# Fitting an antibody to an archaeal RNA-binding protein

The target, an RNA-binding protein from a Thermoprotei archaeon: MPKISKLWAEIEATVRIGKKGLSENIINEIKNQLKSRGVVKIKVLRNYAEATPNFDRFRFAEEIAEKTESVLLGVRGRCILLAEKKYALKLKPKSRKRRRR

The starting antibody Fv: VH: EVQLVESGGGLVQPDGSLRLSCAVSGYSDDDGYSYNWIRQTPGKGLEWVASVFDDDSTSYNPSVKGRITISRDGSKNTFYLQMNSLRAEDTAVYYCAKLGLPYLPIREGVWGQGTLVTVSS VL: DIQLTQSPSSLSASVGDRVTITCRASKSISSSSNNYLNWYQQKPGRAPKLLIYAASSLQSGVPSRFSGSGSGTDFTLTISSLQPEDFATYYCQQDFGSLLTFGQGTKVEIK

Predicted structure:
Amino acid sequence: MPKISKLWAEIEATVRIGKKGLSENIINEIKNQLKSRGVVKIKVLRNYAEATPNFDRFRFAEEIAEKTESVLLGVRGRCILLAEKKYALKLKPKSRKRRRR
Amino acid sequence: EVQLVESGGGLVQPDGSLRLSCAVSGYSDDDGYSYNWIRQTPGKGLEWVASVFDDDSTSYNPSVKGRITISRDGSKNTFYLQMNSLRAEDTAVYYCAKLGLPYLPIREGVWGQGTLVTVSS
Amino acid sequence: DIQLTQSPSSLSASVGDRVTITCRASKSISSSSNNYLNWYQQKPGRAPKLLIYAASSLQSGVPSRFSGSGSGTDFTLTISSLQPEDFATYYCQQDFGSLLTFGQGTKVEIK
């Protein structure tokens, strides 16, 4: 089972959300990548975040997960990692100690 | 086990400044987390003050924004709360806490023992 | 932004009683996958201790007499058979987004 930290390192951001926001086309693209790959990394562009009043990257990540029927795995900076529900059920994040991080 | 120890509390004059420290030992976790300052006054509940996330982004309670800054050192073993322009309502026990992010399947909830800040009048 | 109101503010109970504490959020703090509501226990002179996360998930080391339920805006903490060590103050806390808030607390006292 892959660790979430490994997914962060290995997955490139293949979906970008700019001024047009979370359009139906973007939602469908996210769903397509989830179906084909099981995971997707999304970059929220600065122009969208700065133009949106009271923008909260965690709440926006949850909105995307809800609209794409997926599982939120993480938010780092303006990047969001989502997984298909079946894929997410098999993930076990490692919370055990490590000698190196 | 992760352990958190606060220090730097004490008596301070109104409009004064104080820096609290939270020393982190025992473990580091590469899952999503935040370090937090949470304060409590006698007879009142808990109030969140500020967070620093594992990506170094921060968030603040609007009631303290502009006067209070959370930061951490480059080693990430210590994080700080810089408090300026202190007021009587800032009198509280200040806890530091390491909290797991809410979308993770397993959560951490590790707190220090607290440090008292008293703003005298 | 999101306010949490606990009920009751205090209660008196005997060992063995079933205790129910509610927490109401001013806005929904749930998604289809997550409930952004946690419960803490705090004894005098000590830091809060996490009991329940994600509305219903029991934290490691917490006795099974503690349970949580609810979604959306209405959440409940239940202690099925109160023990002497359970006399404490209980707080709900939300973590929907980057801003955290706590309920005002519920003090559970021995009758």

The site spans a target helix carrying Arg57, Phe58, Arg59 and Glu62, strand residues Val71 to Arg76, and nearby loops. Antibody residues are marked HC (heavy chain) or LC (light chain) and numbered sequentially along each chain; unmarked residues belong to the target.

Every structure and binding effect described here comes from computation rather than experiment. Each candidate is built from, and compared with, the template: the best design so far.

## The loops around Arg57 and Arg59

The first candidate is HC p.Asp54Glu + LC p.Gly97His. HC Asp54, in CDR-H2, grazes Arg76, while LC Gly97, in CDR-L3, lies lightly against Asp56, Phe58 and Arg59. The pair is predicted to be strongly damaging. The glutamate forms a salt bridge with Arg76 and the histidine packs on Arg59, but the antibody shifts, losing light-chain hydrogen bonds to Arg59, Glu62 and Glu66. Those losses probably outweigh the gains.

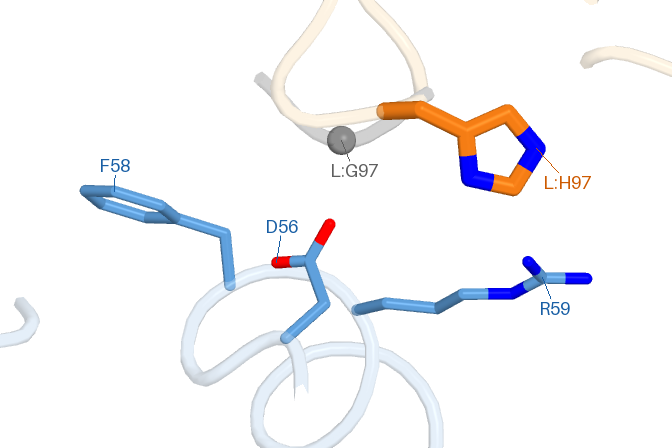
LC p.Gly97His beside Asp56, Phe58 and Arg59, with the old side chain gray, the new one orange and target residues blue. Dashes in these pictures mark polar contacts in a single prediction; a bond that most other predictions lack is treated as absent in the text.

Next comes HC p.Asp55Asn + p.Leu104Phe. HC Asp55 forms a salt bridge with Arg57, packs on Arg76 and hydrogen-bonds to the Gly77 backbone; HC Leu104, in CDR-H3, brushes Leu73. Together they are expected to hurt badly, and no reliable pose emerges. Losing the charge is a plausible cause, though the bulkier phenylalanine could contribute.

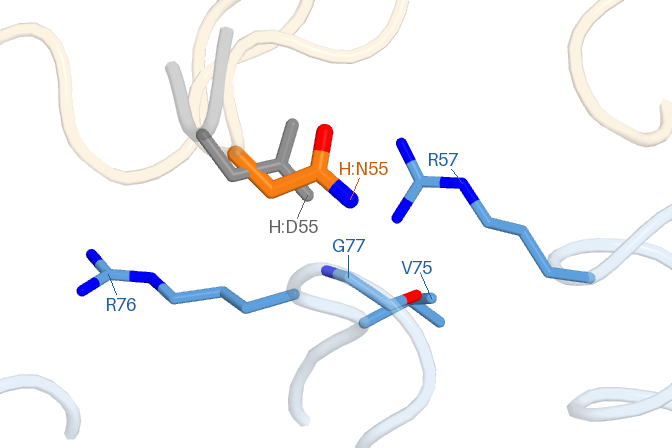
HC p.Asp55Asn overlaid on the template's pose, with Arg57, Val75, Arg76 and Gly77.

LC p.Ser31Pro + p.Gly97Tyr alters a CDR-L1 serine that hydrogen-bonds to Glu62, along with the glycine near Arg59. This is predicted to be very damaging, leaving the binding mode uncertain. Proline lacks serine's hydroxyl and tyrosine needs far more room than glycine, so either could be responsible.

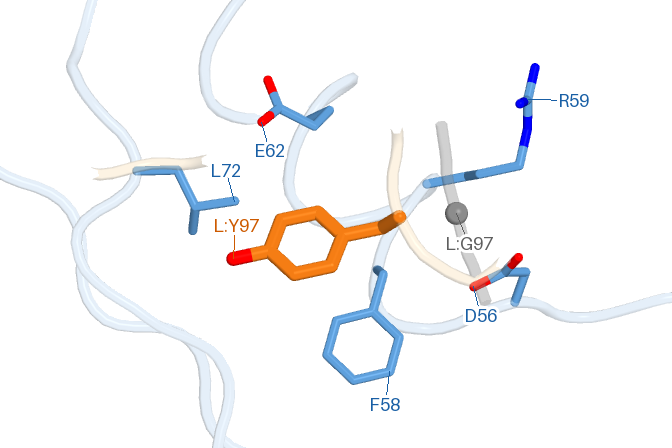
LC p.Gly97Tyr with Asp56, Phe58, Arg59, Glu62 and Leu72.

LC p.Phe96Asp replaces a CDR-L3 residue that packs on Arg59 and Glu62 and hydrogen-bonds to Arg59 through its backbone. The replacement is expected to hurt severely, and the antibody cannot be placed with confidence. Aspartate might seem a natural partner for arginine, but it likely sacrifices a broad packing surface while bringing negative charge near Glu62.

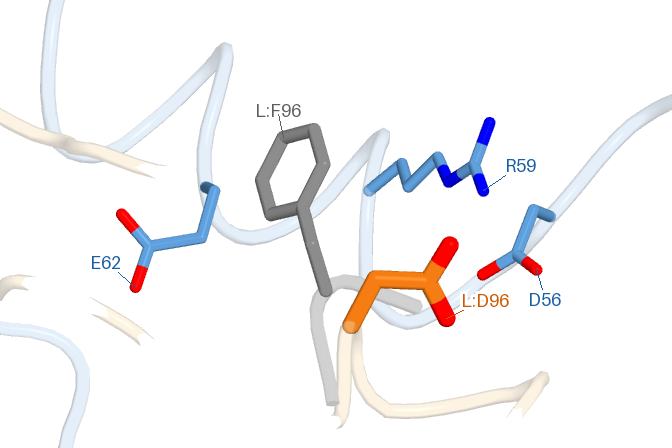
LC p.Phe96Asp overlaid on the template's pose, with Asp56, Arg59 and Glu62.

In HC p.Phe53Met + LC p.Gly97Tyr, the glycine near Arg59 changes alongside a CDR-H2 ring that rests on Phe58. The prediction is again heavily damaging, with no dependable pose. Methionine may match Phe58 less well, but the accompanying tyrosine prevents a separate verdict.

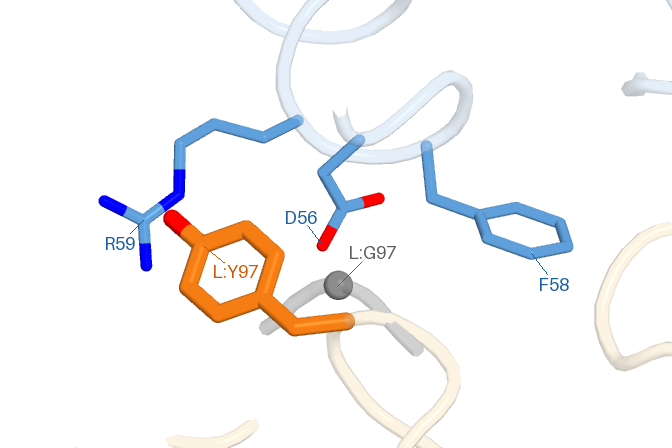
LC p.Gly97Tyr with Asp56, Phe58 and Arg59.

HC p.Asp55Lys reverses the charge of Arg57's salt-bridge partner. It is predicted to be highly damaging, and no convincing complex forms. A positive side chain would probably be repelled by Arg57 and Arg76.

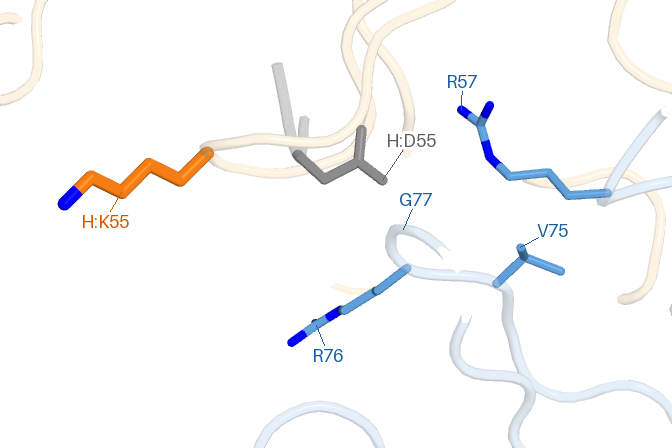
HC p.Asp55Lys with Arg57, Val75, Arg76 and Gly77.

## CDR-H3 and the target's strands

HC p.Asp54Glu + p.Tyr103Leu combines the aspartate that grazes Arg76 with a CDR-H3 tyrosine that packs on Phe58, Leu72, Leu73 and Gly74 and hydrogen-bonds to the Val75 backbone. The pair is predicted to be advantageous and becomes the template.

In a shifted pose, HC Leu103 packs on Leu72, while HC Glu54 forms a salt bridge with Arg57 and takes over the Gly77 backbone bond from HC Asp55. LC Ser33 gains packing on Val71, although hydrogen bonds from HC Ser57 to Arg57 and LC Ser32 to Glu66 disappear. A smaller side chain may let the antibody settle where the longer acid reaches Arg57, but neither replacement is tested alone.

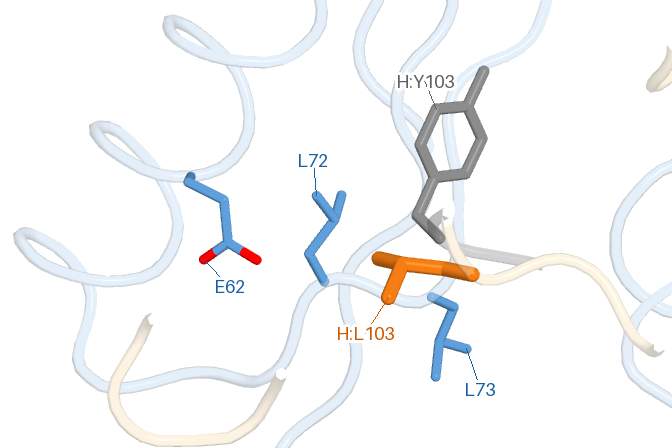
HC p.Tyr103Leu with Glu62, Leu72 and Leu73, the earlier binder overlaid on the candidate's pose.

HC p.Leu104Pro changes the neighboring leucine, which now only skims Arg76. This is expected to help, and it joins the template. The proline packs on Ile4, and the pose moves so that LC Ser33 packs on Leu72 and hydrogen-bonds to its backbone. HC Pro102 loses its packing on Phe58, and CDR-L1 gives up some contact with Glu62. Proline's compact ring may steady the loop in a better-fitting shape.

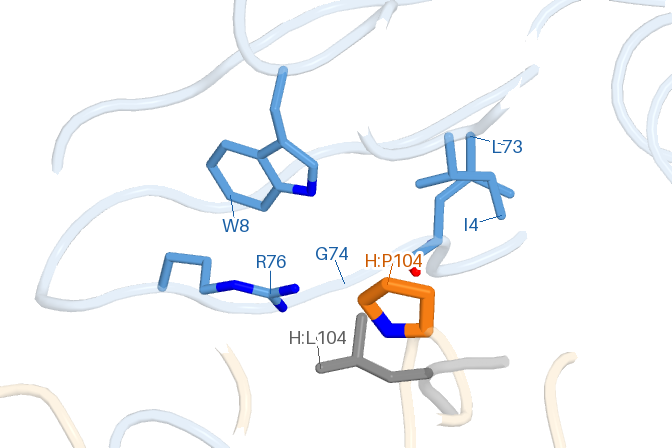
HC p.Leu104Pro with Ile4, Trp8, Leu73, Gly74 and Arg76.

## Heavy-chain acids facing Arg57 and Arg76

HC p.Asp55Gln replaces an acid that still pairs with Arg57 and now packs on Gly77. It is predicted to be severely damaging, with no trustworthy pose. Asparagine, lysine and glutamine all remove the negative charge, suggesting that it matters even with HC Glu54 next door.

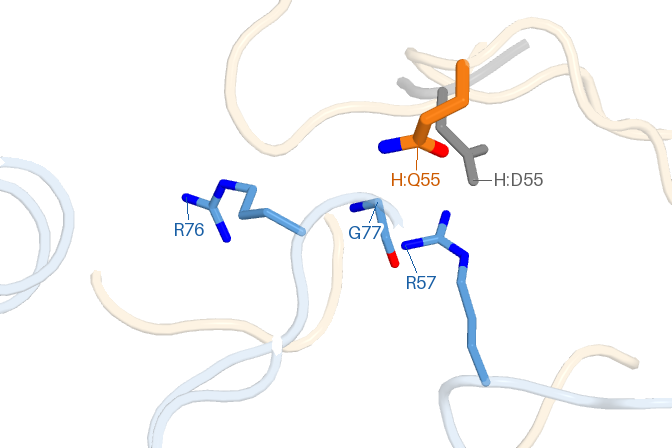
HC p.Asp55Gln overlaid on the template's pose, with Arg57, Arg76 and Gly77.

HC p.Asp31Ser changes a CDR-H1 acid that packs on Arg76 and forms a salt bridge with it. The replacement is predicted to be tolerated, with essentially no change, so the template keeps aspartate. Serine hardly reaches Arg76. This salt bridge apparently adds little, perhaps because water competes for the charges.

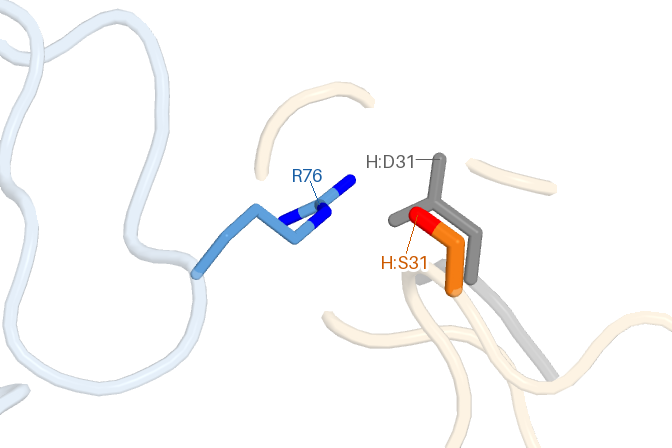
HC p.Asp31Ser beside Arg76.

## CDR-L3 beside Asp56

LC p.Gly97Asn changes only the glycine lying near Asp56, Phe58 and Arg59. It is expected to hurt. Asparagine makes just glancing contact with Asp56 and Arg59, while the HC Asp55 salt bridge disappears, as does packing by HC Pro104 on Ile4 and LC Phe96 on Glu62. Together with the histidine and tyrosine candidates, this suggests the loop needs glycine's small size or backbone freedom.

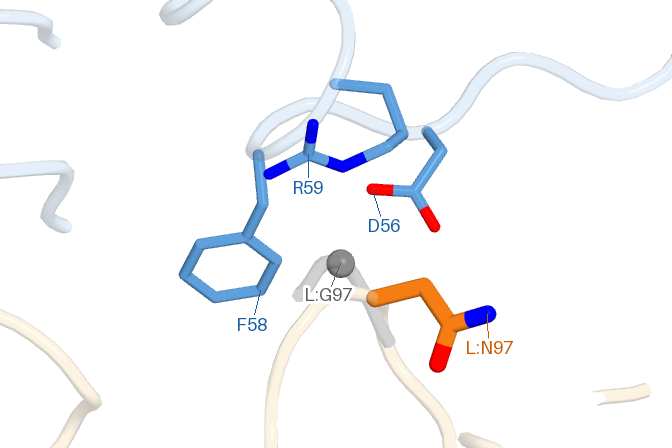
LC p.Gly97Asn with Asp56, Phe58 and Arg59.

LC p.Ser98Val replaces a serine that packs on Phe58 and hydrogen-bonds to Asp56 through both backbone and side chain. The predicted effect is damaging. Valine keeps the backbone bond and packs on Asp56 and Phe58, and HC Phe53 gains contact with Arg57, but the side-chain bond is gone. A branched, nonpolar group may sit poorly against the charged Asp56.

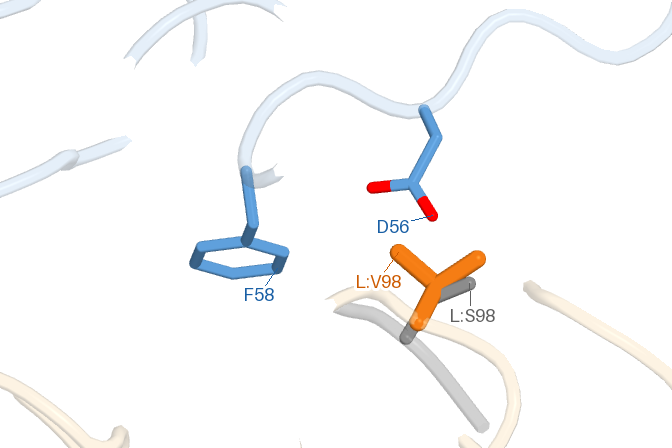
LC p.Ser98Val with Asp56 and Phe58.

LC p.Ser98Asn gives that same serine, with its Asp56 bonds and Phe58 packing, an amide instead. This is predicted to be tolerated, about level with the template, which stays unchanged. Asparagine makes the same contacts as valine and also lacks the side-chain bond, so contacts alone do not explain the difference. Polarity or shape may matter more than that bond.

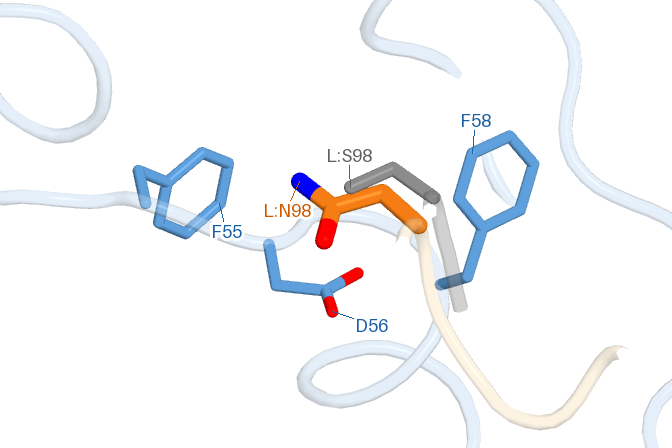
LC p.Ser98Asn with Phe55, Asp56 and Phe58.

## Around Leu72 and the edge of the site

HC p.Leu103Phe + LC p.Phe96Pro alters the leucine resting on Leu72 and the phenylalanine that holds Arg59 and Glu62. The combination is expected to hurt greatly. HC Phe103 packs on Phe58, Leu72 and Gly74, but LC Pro96 merely brushes Phe58. The pose shifts, adding HC Phe53 packing on Arg57 while breaking the HC Glu54 salt bridge and LC Ser33's hold on Leu72. Losing the light-chain ring probably contributes, given the earlier aspartate result, though the larger heavy-chain residue may too.

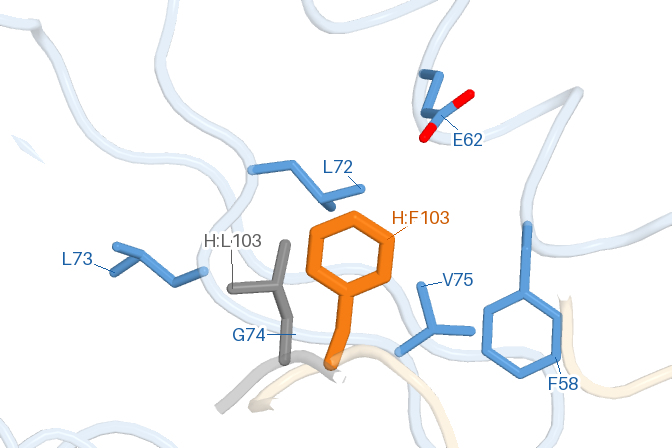
HC p.Leu103Phe with Phe58, Glu62 and Leu72 through Val75.

HC p.Ile106Met + LC p.Ser57Arg changes peripheral residues in CDR-H3 and CDR-L2 that lightly touch Arg76 and Arg96, respectively. The pair is predicted to be strongly damaging and yields no credible pose. Such faint contacts explain little, although the new arginine could repel Arg96, or methionine could disturb CDR-H3.

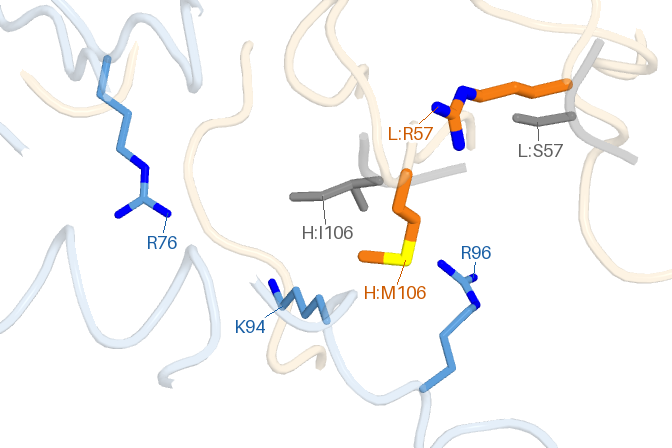
LC p.Ser57Arg and HC p.Ile106Met with Arg76, Lys94 and Arg96.

## What this target wants

The best design carries HC p.Asp54Glu + p.Tyr103Leu + p.Leu104Pro. It has a confidently modelled interface and is predicted to bind far better than the starting antibody.

Its sequences: VH: EVQLVESGGGLVQPDGSLRLSCAVSGYSDDDGYSYNWIRQTPGKGLEWVASVFEDDSTSYNPSVKGRITISRDGSKNTFYLQMNSLRAEDTAVYYCAKLGLPLPPIREGVWGQGTLVTVSS VL: DIQLTQSPSSLSASVGDRVTITCRASKSISSSSNNYLNWYQQKPGRAPKLLIYAASSLQSGVPSRFSGSGSGTDFTLTISSLQPEDFATYYCQQDFGSLLTFGQGTKVEIK

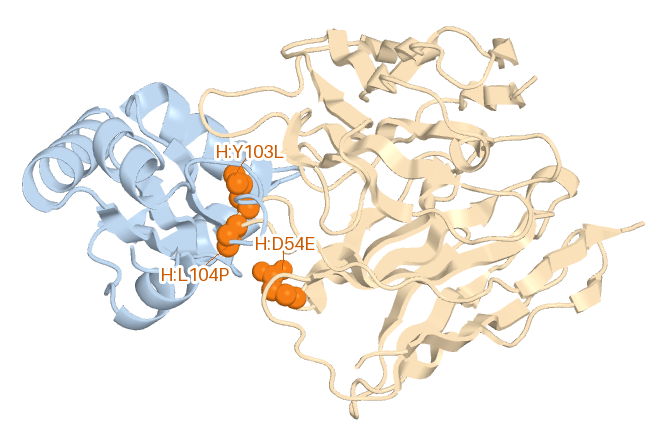
The whole final complex, with the target pale blue, the binder pale orange and side chains that differ from the start as orange spheres.

The predictions favor acids facing Arg57: aspartate at HC 55, joined by glutamate at HC 54 when HC 103 is leucine. They also favor compact nonpolar residues in CDR-H3, with HC Leu103 on Leu72 and HC Pro104 on Ile4. HC Phe53 and HC Leu101 cover Phe58, though neither is tested alone.

On the light chain, the predictions favor phenylalanine at LC 96 against Arg59 and Glu62, glycine at LC 97, and a small polar residue at LC 98 beside Asp56. The modelled interface also has LC Asp1 pairing with Arg59, LC Ser31 and LC Tyr36 bonding to Glu62, and LC Ser33 bonding to the Leu72 backbone.

The changes to avoid, by these predictions, are neutralizing or reversing HC Asp55, removing the ring at LC 96, enlarging LC Gly97 and putting valine at LC 98. The salt bridge from HC Asp31 to Arg76, by contrast, appears dispensable.